Designing a Minibinder for a Tetracyclin Repressor-like Domain

The target is a protein containing a tetracyclin repressor-like C-terminal domain. Its binding site is mostly helical, with hydrophobic side chains set among charged ones, and includes some loop residues.

Target sequence: MCGGDTALVYAVGHAALQDPDLLQALRAALIEHEVKTIQAMVRRGVERGEVAADNPAVEFVPTQLIGAMRVRHLLEGRFADRDYLTRFLEASVFPALGLAP

Starting binder, 83 residues: MSRRRRRRSRSYRRERWTELVLRFFDLKRRLAKALVRRVRRYRKHKDARSKEGRVEVIAELIQLHRANQEEYDRLLAEDEEEE

Predicted starting complex, target first:
């Protein structure tokens, strides 16, 4: 039984029935690839010795990045862009990971 | 010779991380837009309400989902090559 792929196929079929909430569910299901990719970025930084292996911030990096990318519009009325994310990385993420200047 | 050793500076590492995150952001936006366009086309096309049409659109979206995984894997592979 292919649970993940089957669920995505079924959810998309229901989006075709004009259900905006189901479209949101499809987007949420795709977040899994994003989280895994961010986790891989951080793990490579640990493997390269750039981030301490037991740094407690490692667990929260996916939430930090995806949150910054997704919620700026809700909070400030402007979409996240490259400048915003660069400032966010420098002010919040890099210090937490020990990558500060 | 000494140029290679300077590429390990703290400033260089943060630039590398920033570039990777911004590439990730651009990819994420591109893939999300592609998904939305596919879903909107399906909603406009009344054949998609038939059994045959739904199966065809669902198959397209499965392929897009799998292609998205490959794109993220490629992003990570390209970053590794640049080191």
């Amino acid at each position: 039984m292919c649970g993940g792929d089957t669920a995505l196929v079924y959810a998309v079929g229901h989006a075709a029935l004009q259900d905006p909430d189901l479209l949101q569910a499809l987007r949420a299901a795709l977040i899994e690839h994003e989280v895994k990719t961010i986790q891989a970025m951080v793990r490579r930084g640990v493997e390269r010795g750039e981030v301490a292996a037991d740094n407690p911030a490692v667990e929260f990096v996916p939430t930090q990045l995806i949150g910054a990318m997704r919620v700026r519009h809700l909070l400030e009325g402007r979409f996240a862009d490259r400048d915003y994310l660069t400032r966010f990385l420098e002010a919040s993420v890099f210090p937490a990971l020990g990558l500060a200047p | 010779m000494s140029r290679r050793r300077r590429r390990r500076s703290r400033s260089y590492r943060r630039e590398r991380w920033t570039e990777l995150v911004l590439r990730f952001f651009d990819l994420k936006r591109r893939l999300a837009k592609a998904l939305v366009r596919r879903v909107r086309r399906y909603r406009k096309h009344k054949d998609a309400r038939s059994k045959e049409g739904r199966v065809e659109v669902i198959a397209e979206l499965i392929q897009l989902h799998r292609a998205n995984q490959e794109e993220y894997d490629r992003l990570l592979a390209e970053d590794e090559e640049e080191e």

All structures and outcomes here are computed, so each gain or loss in binding is a prediction rather than a measurement. Each trial changes the binder and is compared with the baseline, the best design so far.

1. What does F24Q + Y42E do? It is strongly disfavored by the calculation. F24, on binder helix 2, lies against target E34, T37, I38, M41 and M69. Glutamine adds a hydrogen bond to the E34 backbone but loses both methionines, while neither residue at binder position 42 makes a steady contact. Lost hydrophobic packing is the likelier cause.

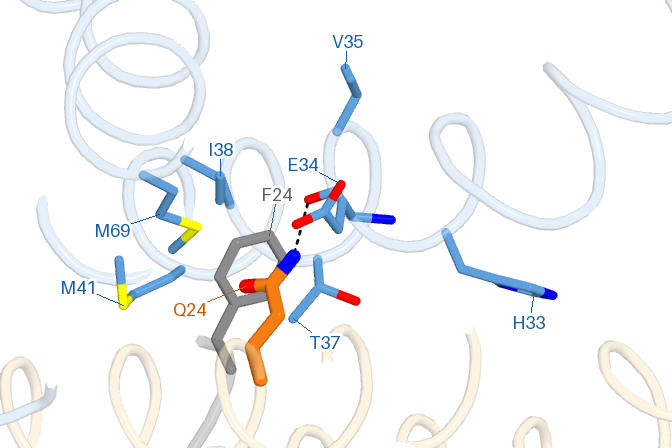
F24Q near target I38, M41 and M69, with the old side chain gray, the new one orange and target residues blue. The close-ups each come from a single predicted structure, whose polar contacts are dashed; the text counts only contacts that most of the models share.

2. How does V36L + Y72E + D79S fare? It is predicted to be tolerated, leaving the baseline unchanged. On binder helix 3, glutamate keeps the tyrosine's contacts with target H33 and T37 and adds a hydrogen bond to T37. The new serine bonds to target R44, and the leucine grazes target L8. Losses elsewhere, including binder K28's salt bridge to target E34, may offset these gains.

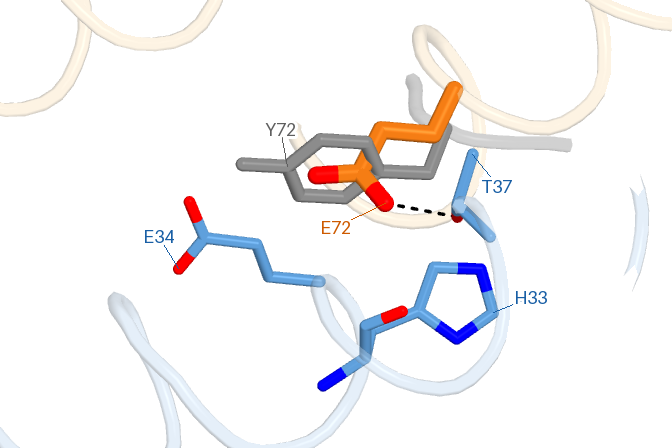
Y72E beside target H33, E34 and T37.

3. What comes of R14F + L22W + F24Y? The set is computed to be highly unfavorable, and no reliable binding arrangement emerges. The original residues, all on binder helix 2, meet the target around F94, L85 and M41 respectively. With no new contacts to inspect, the responsible change cannot be identified.

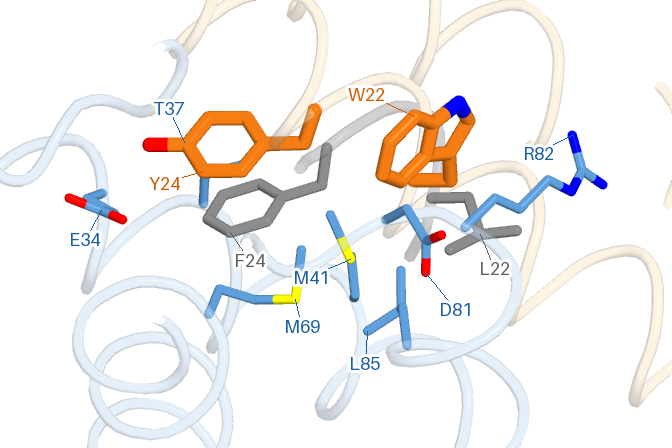
F24Y and L22W near target M41, M69, R82 and L85.

4. Does R10N + R14K make a difference? The calculation rates it about even, so the baseline stays. Asparagine keeps a hydrogen bond to the target A100 backbone but loses the one to P101. Lysine gives up both of those loop residues, still touches target F94 and L99, and forms a salt bridge with target E90, apparently a fair exchange.

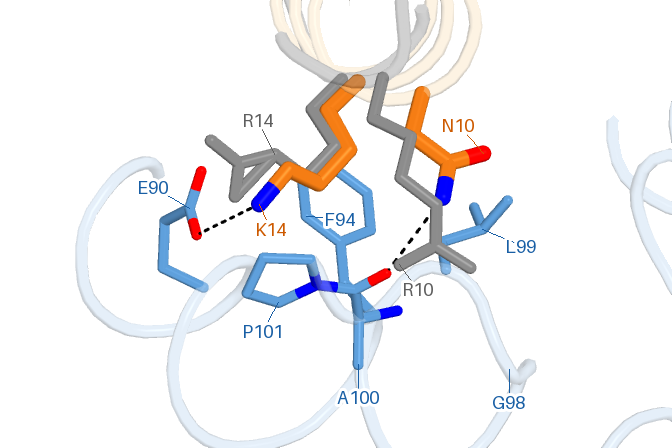
R14K and R10N near target E90, F94, A100 and P101.

5. What about R14K + R49N + H65E? It is computed to be neutral and is not kept. Lysine again reaches target E90, and binder loop position 49 has no lasting target contact either way. Glutamate at binder position 65 preserves the hydrogen bond to target H33 and also touches A28 and A29, suggesting that histidine is not required there.

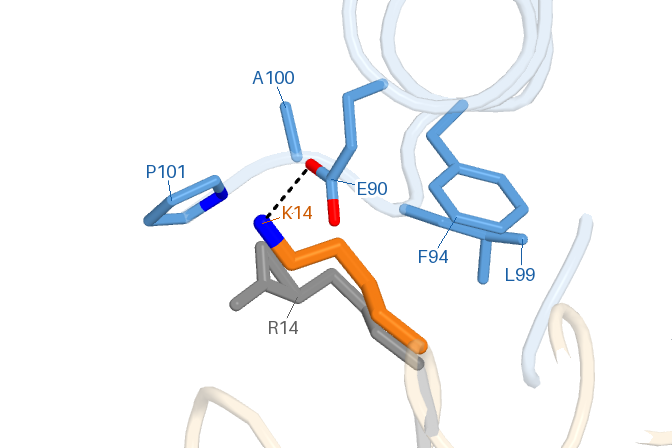
R14K beside target E90, F94 and L99.

6. How does the binder respond to W17D + L76Q? The pair is predicted to be severely damaging, and the complex cannot be modelled with confidence. Binder W17 had covered target M41, G45, F94 and L99 and hydrogen-bonded to E50, while binder L76 rested on target T37, A40 and R44. Making both polar probably removes two hydrophobic anchors at once.

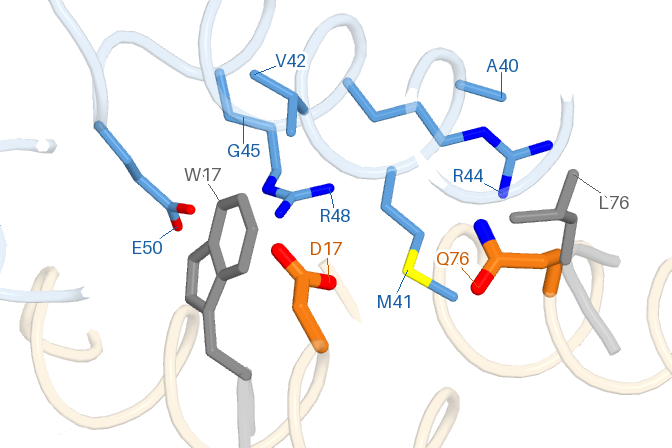
W17D and L76Q laid onto the earlier design's pose, near target A40, M41, R44 and E50.

7. Where does A32T + I58V + H65S lead? It is favored by the calculation and becomes the baseline. Like the histidine, serine hydrogen-bonds to target H33, but it also bonds to the A28 backbone and touches A29. Threonine brushes target L30 and E34, and valine brushes A25, where their predecessors had no steady contact. Binder Y42 now engages target D19. Smaller residues may let helix 3 settle closer, though no single change can be credited.

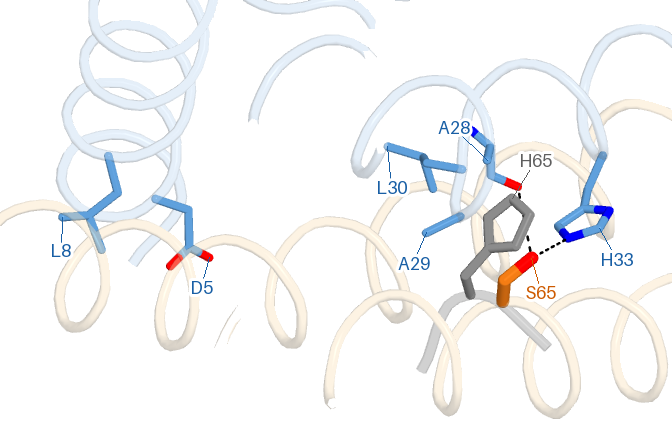
H65S beside target A28, A29 and H33.

8. What is the effect of L22W + Y42L + L61Q? The variant is inferior by the score. Tryptophan keeps target R82 and L85 and adds D81, but leucine at binder position 42 loses the tyrosine's contacts with target D19 and L22, including a hydrogen bond. Glutamine at binder position 61 keeps target A25 but loses L26. These losses plausibly outweigh the added contact.

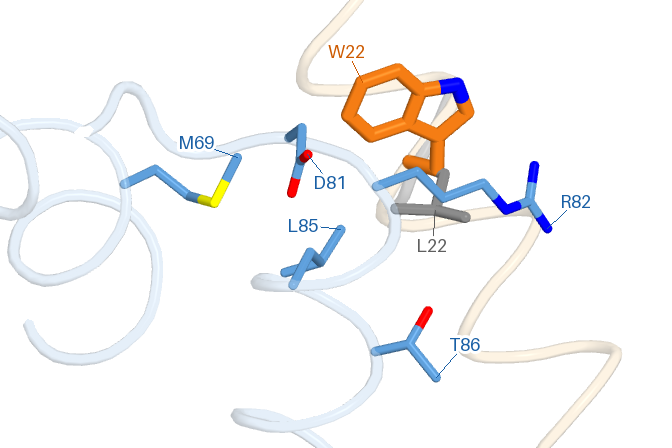
L22W near target D81, R82 and L85.

9. How does L22H + N68I compare? It is predicted to be advantageous, and both changes enter the baseline. Histidine retains the leucine's contacts with target R82 and L85 and adds a hydrogen bond to T86. On binder helix 3, isoleucine trades a hydrogen bond to the target A29 backbone for packing against L30 and H33. Each appears to suit its neighbors, one reaching a hydroxyl and the other covering a leucine, but their shares are unknown.

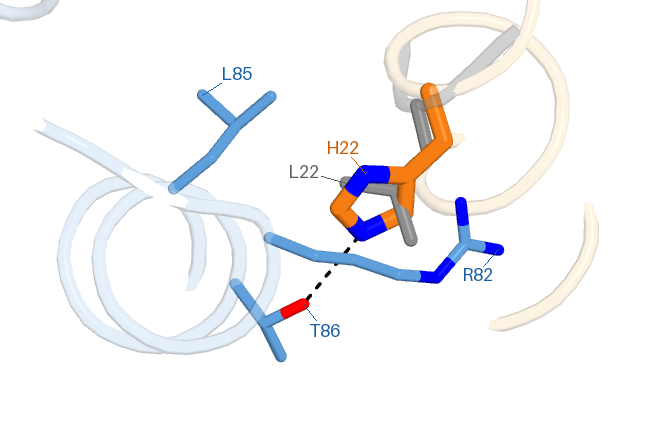
L22H beside target R82, L85 and T86.

10. What follows from K28S + K33A + Q69K? The score is essentially level, and the baseline stands. Serine replaces a salt bridge to target E34 with a hydrogen bond, alanine drops the salt bridge to target D5, and the new lysine touches target H33 as glutamine did. Neither salt bridge seems essential.

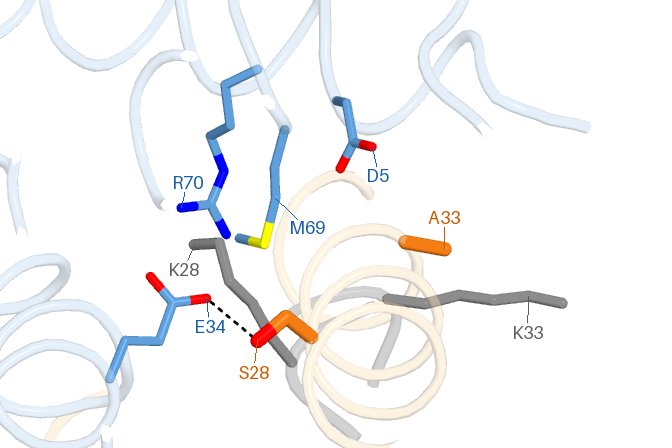
K28S and K33A near target D5 and E34.

11. What happens with R29D + Q69T? The calculation disfavors it. Aspartate loses the arginine's light contacts with target D5, T6 and V9. Threonine still touches target H33, though binder S65 loses a backbone hydrogen bond to that residue. A negative charge near target D5 may be unwelcome, but these small contact differences do not settle the cause.

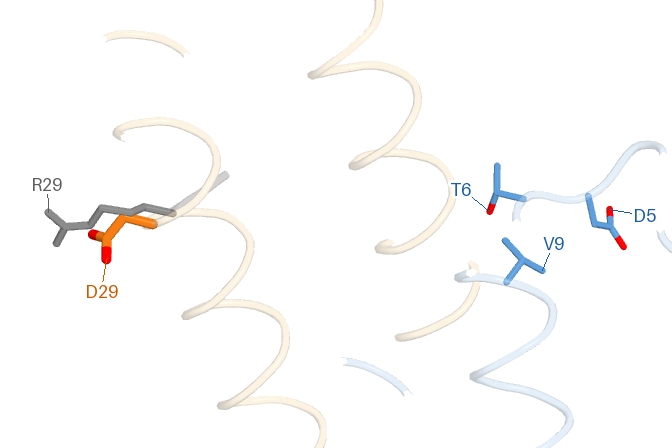
R29D near target D5, T6 and V9.

12. How does R13S + V39A turn out? It is computed to be unfavorable. On binder helix 2, serine turns a salt bridge with target E50 into a hydrogen bond, and alanine still meets target V12, with less hydrophobic surface to offer. Binder V21 and H22 also lose target L85. Either shortening could contribute.

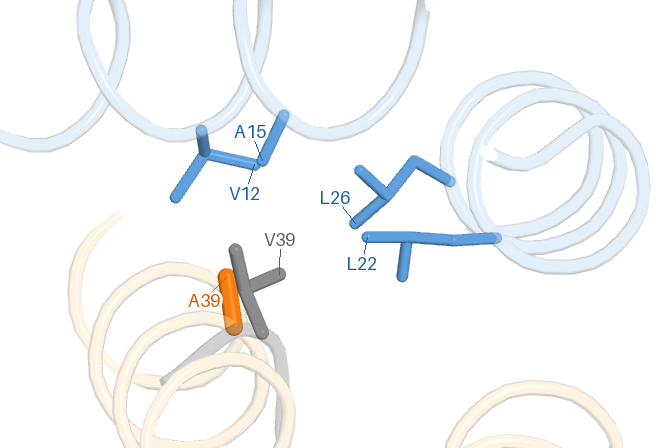
V39A near target V12, A15, L22 and L26.

13. What does L35Y + L76P + A77V bring? It is far inferior by the score. Tyrosine keeps target L30 and adds L26, and valine only skims target R44, as alanine did. Proline loses all of the leucine's contacts with target T37, A40 and R44. Because proline also tends to disrupt helices, it is the leading suspect.

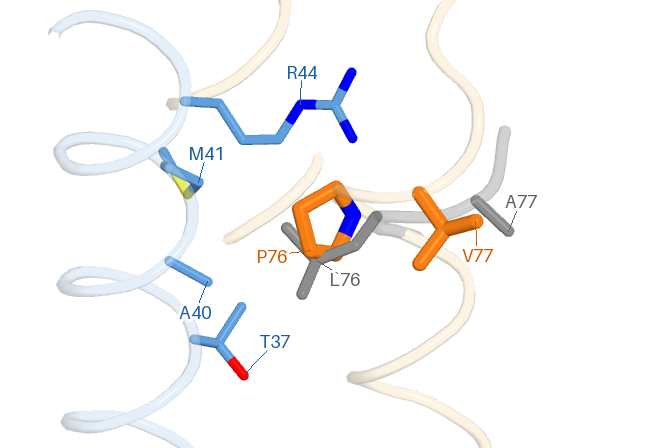
L76P and A77V near target T37, A40 and R44.

14. What is the result of F25A + V58F? The pair is predicted to be damaging. Binder F25 spans target L65, M69 and L85, whereas alanine reaches only M69. The new phenylalanine on helix 3 keeps target A25 and adds D21. Emptying a hydrophobic patch probably costs more than that contact returns, although the added bulk might also hurt.

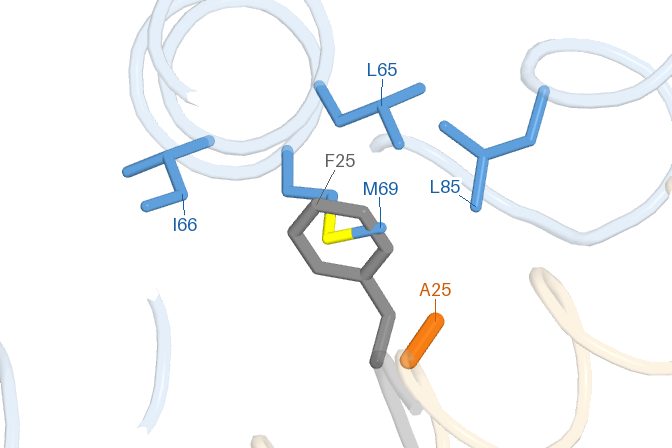
F25A near target L65, M69 and L85.

15. Does K46R + Y72F shift the prediction? It is computed to be about neutral and is not adopted. Arginine preserves the salt bridge with target D19. Phenylalanine keeps the tyrosine's contacts with target H33, E34 and T37 and adds L30, so the hydroxyl appears dispensable.

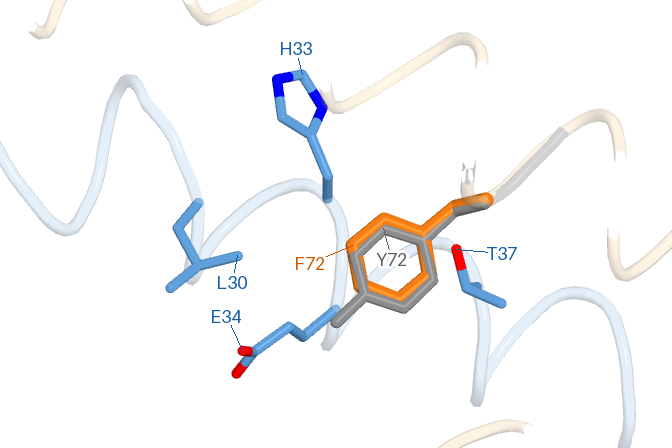
Y72F beside target L30, H33, E34 and T37.

16. How is V36A + E83A rated? It is predicted to be tolerated, with no change of baseline. Alanine at binder position 36 still touches target L8. At the binder's last residue, the salt bridge to target R48 disappears, and such an exposed terminal pairing is probably worth little.

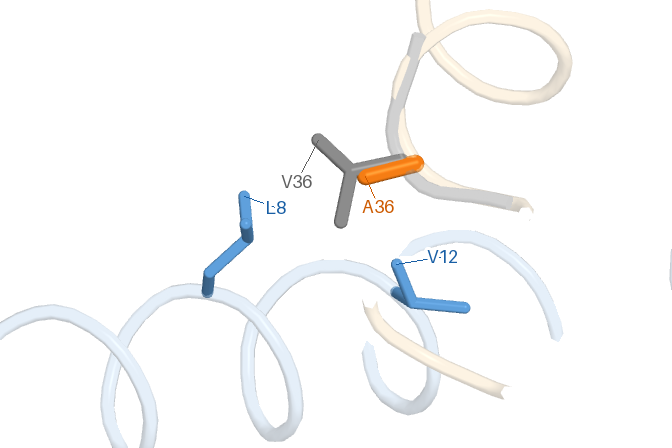
V36A near target L8 and V12.

17. What does the calculation make of L75A + L76Q? It strongly disfavors the pair. Alanine loses a faint contact with target T37. Glutamine only grazes target A40, M41 and R44, where binder L76 sat firmly on T37, A40 and R44. Every variant replacing L76 fares much worse, which points to an anchor, though it is never changed alone.

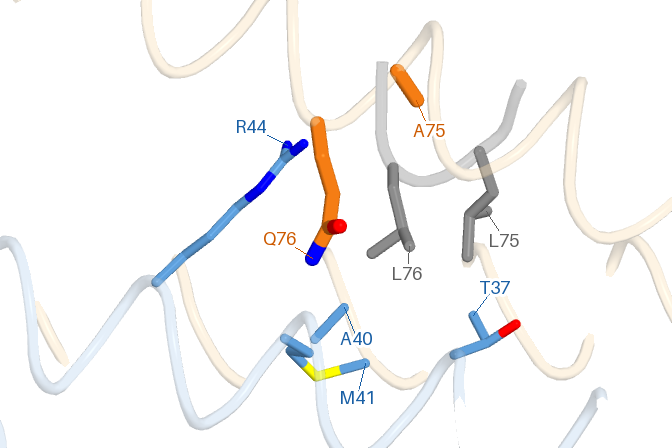
L76Q and L75A near target T37, A40, M41 and R44.

The best design comes from trial 9 and carries L22H + A32T + I58V + H65S + N68I. It is predicted to bind far better than the start, with a confidently modelled interface.

Final sequence: MSRRRRRRSRSYRRERWTELVHRFFDLKRRLTKALVRRVRRYRKHKDARSKEGRVEVVAELIQLSRAIQEEYDRLLAEDEEEE

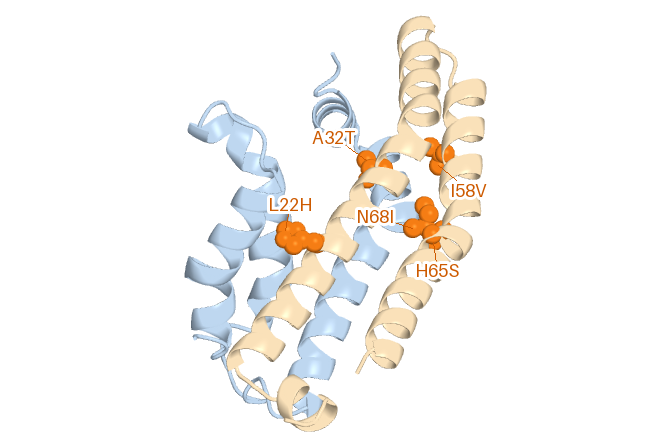
The final complex, with the target pale blue, the binder pale orange and side chains that differ from the start as orange spheres.

For this target, the predictions favor large hydrophobic anchors on the binder: W17 against target M41, F94 and L99, F24 against target T37 and I38, F25 against target L65, M69 and L85, and L76 against target T37, A40 and R44. Around these, they favor a small hydrogen-bonding residue at binder position 65 and a hydrophobic one at 68, both near target H33, and histidine at binder position 22 reaching target T86. Binder T32 and V58 add contacts with target L30 and A25. Because changes come in groups, each assignment is an inference.

Binder positions 36 and 72 accept varied side chains, and the salt bridges from binder K28, K33 and E83 look optional. The predictions argue against shrinking the anchors, making them polar or putting proline at binder position 76. More tentatively, they favor keeping binder R13 and R29 near target E50 and D5, along with the contacts made by binder V39, Y42 and L61.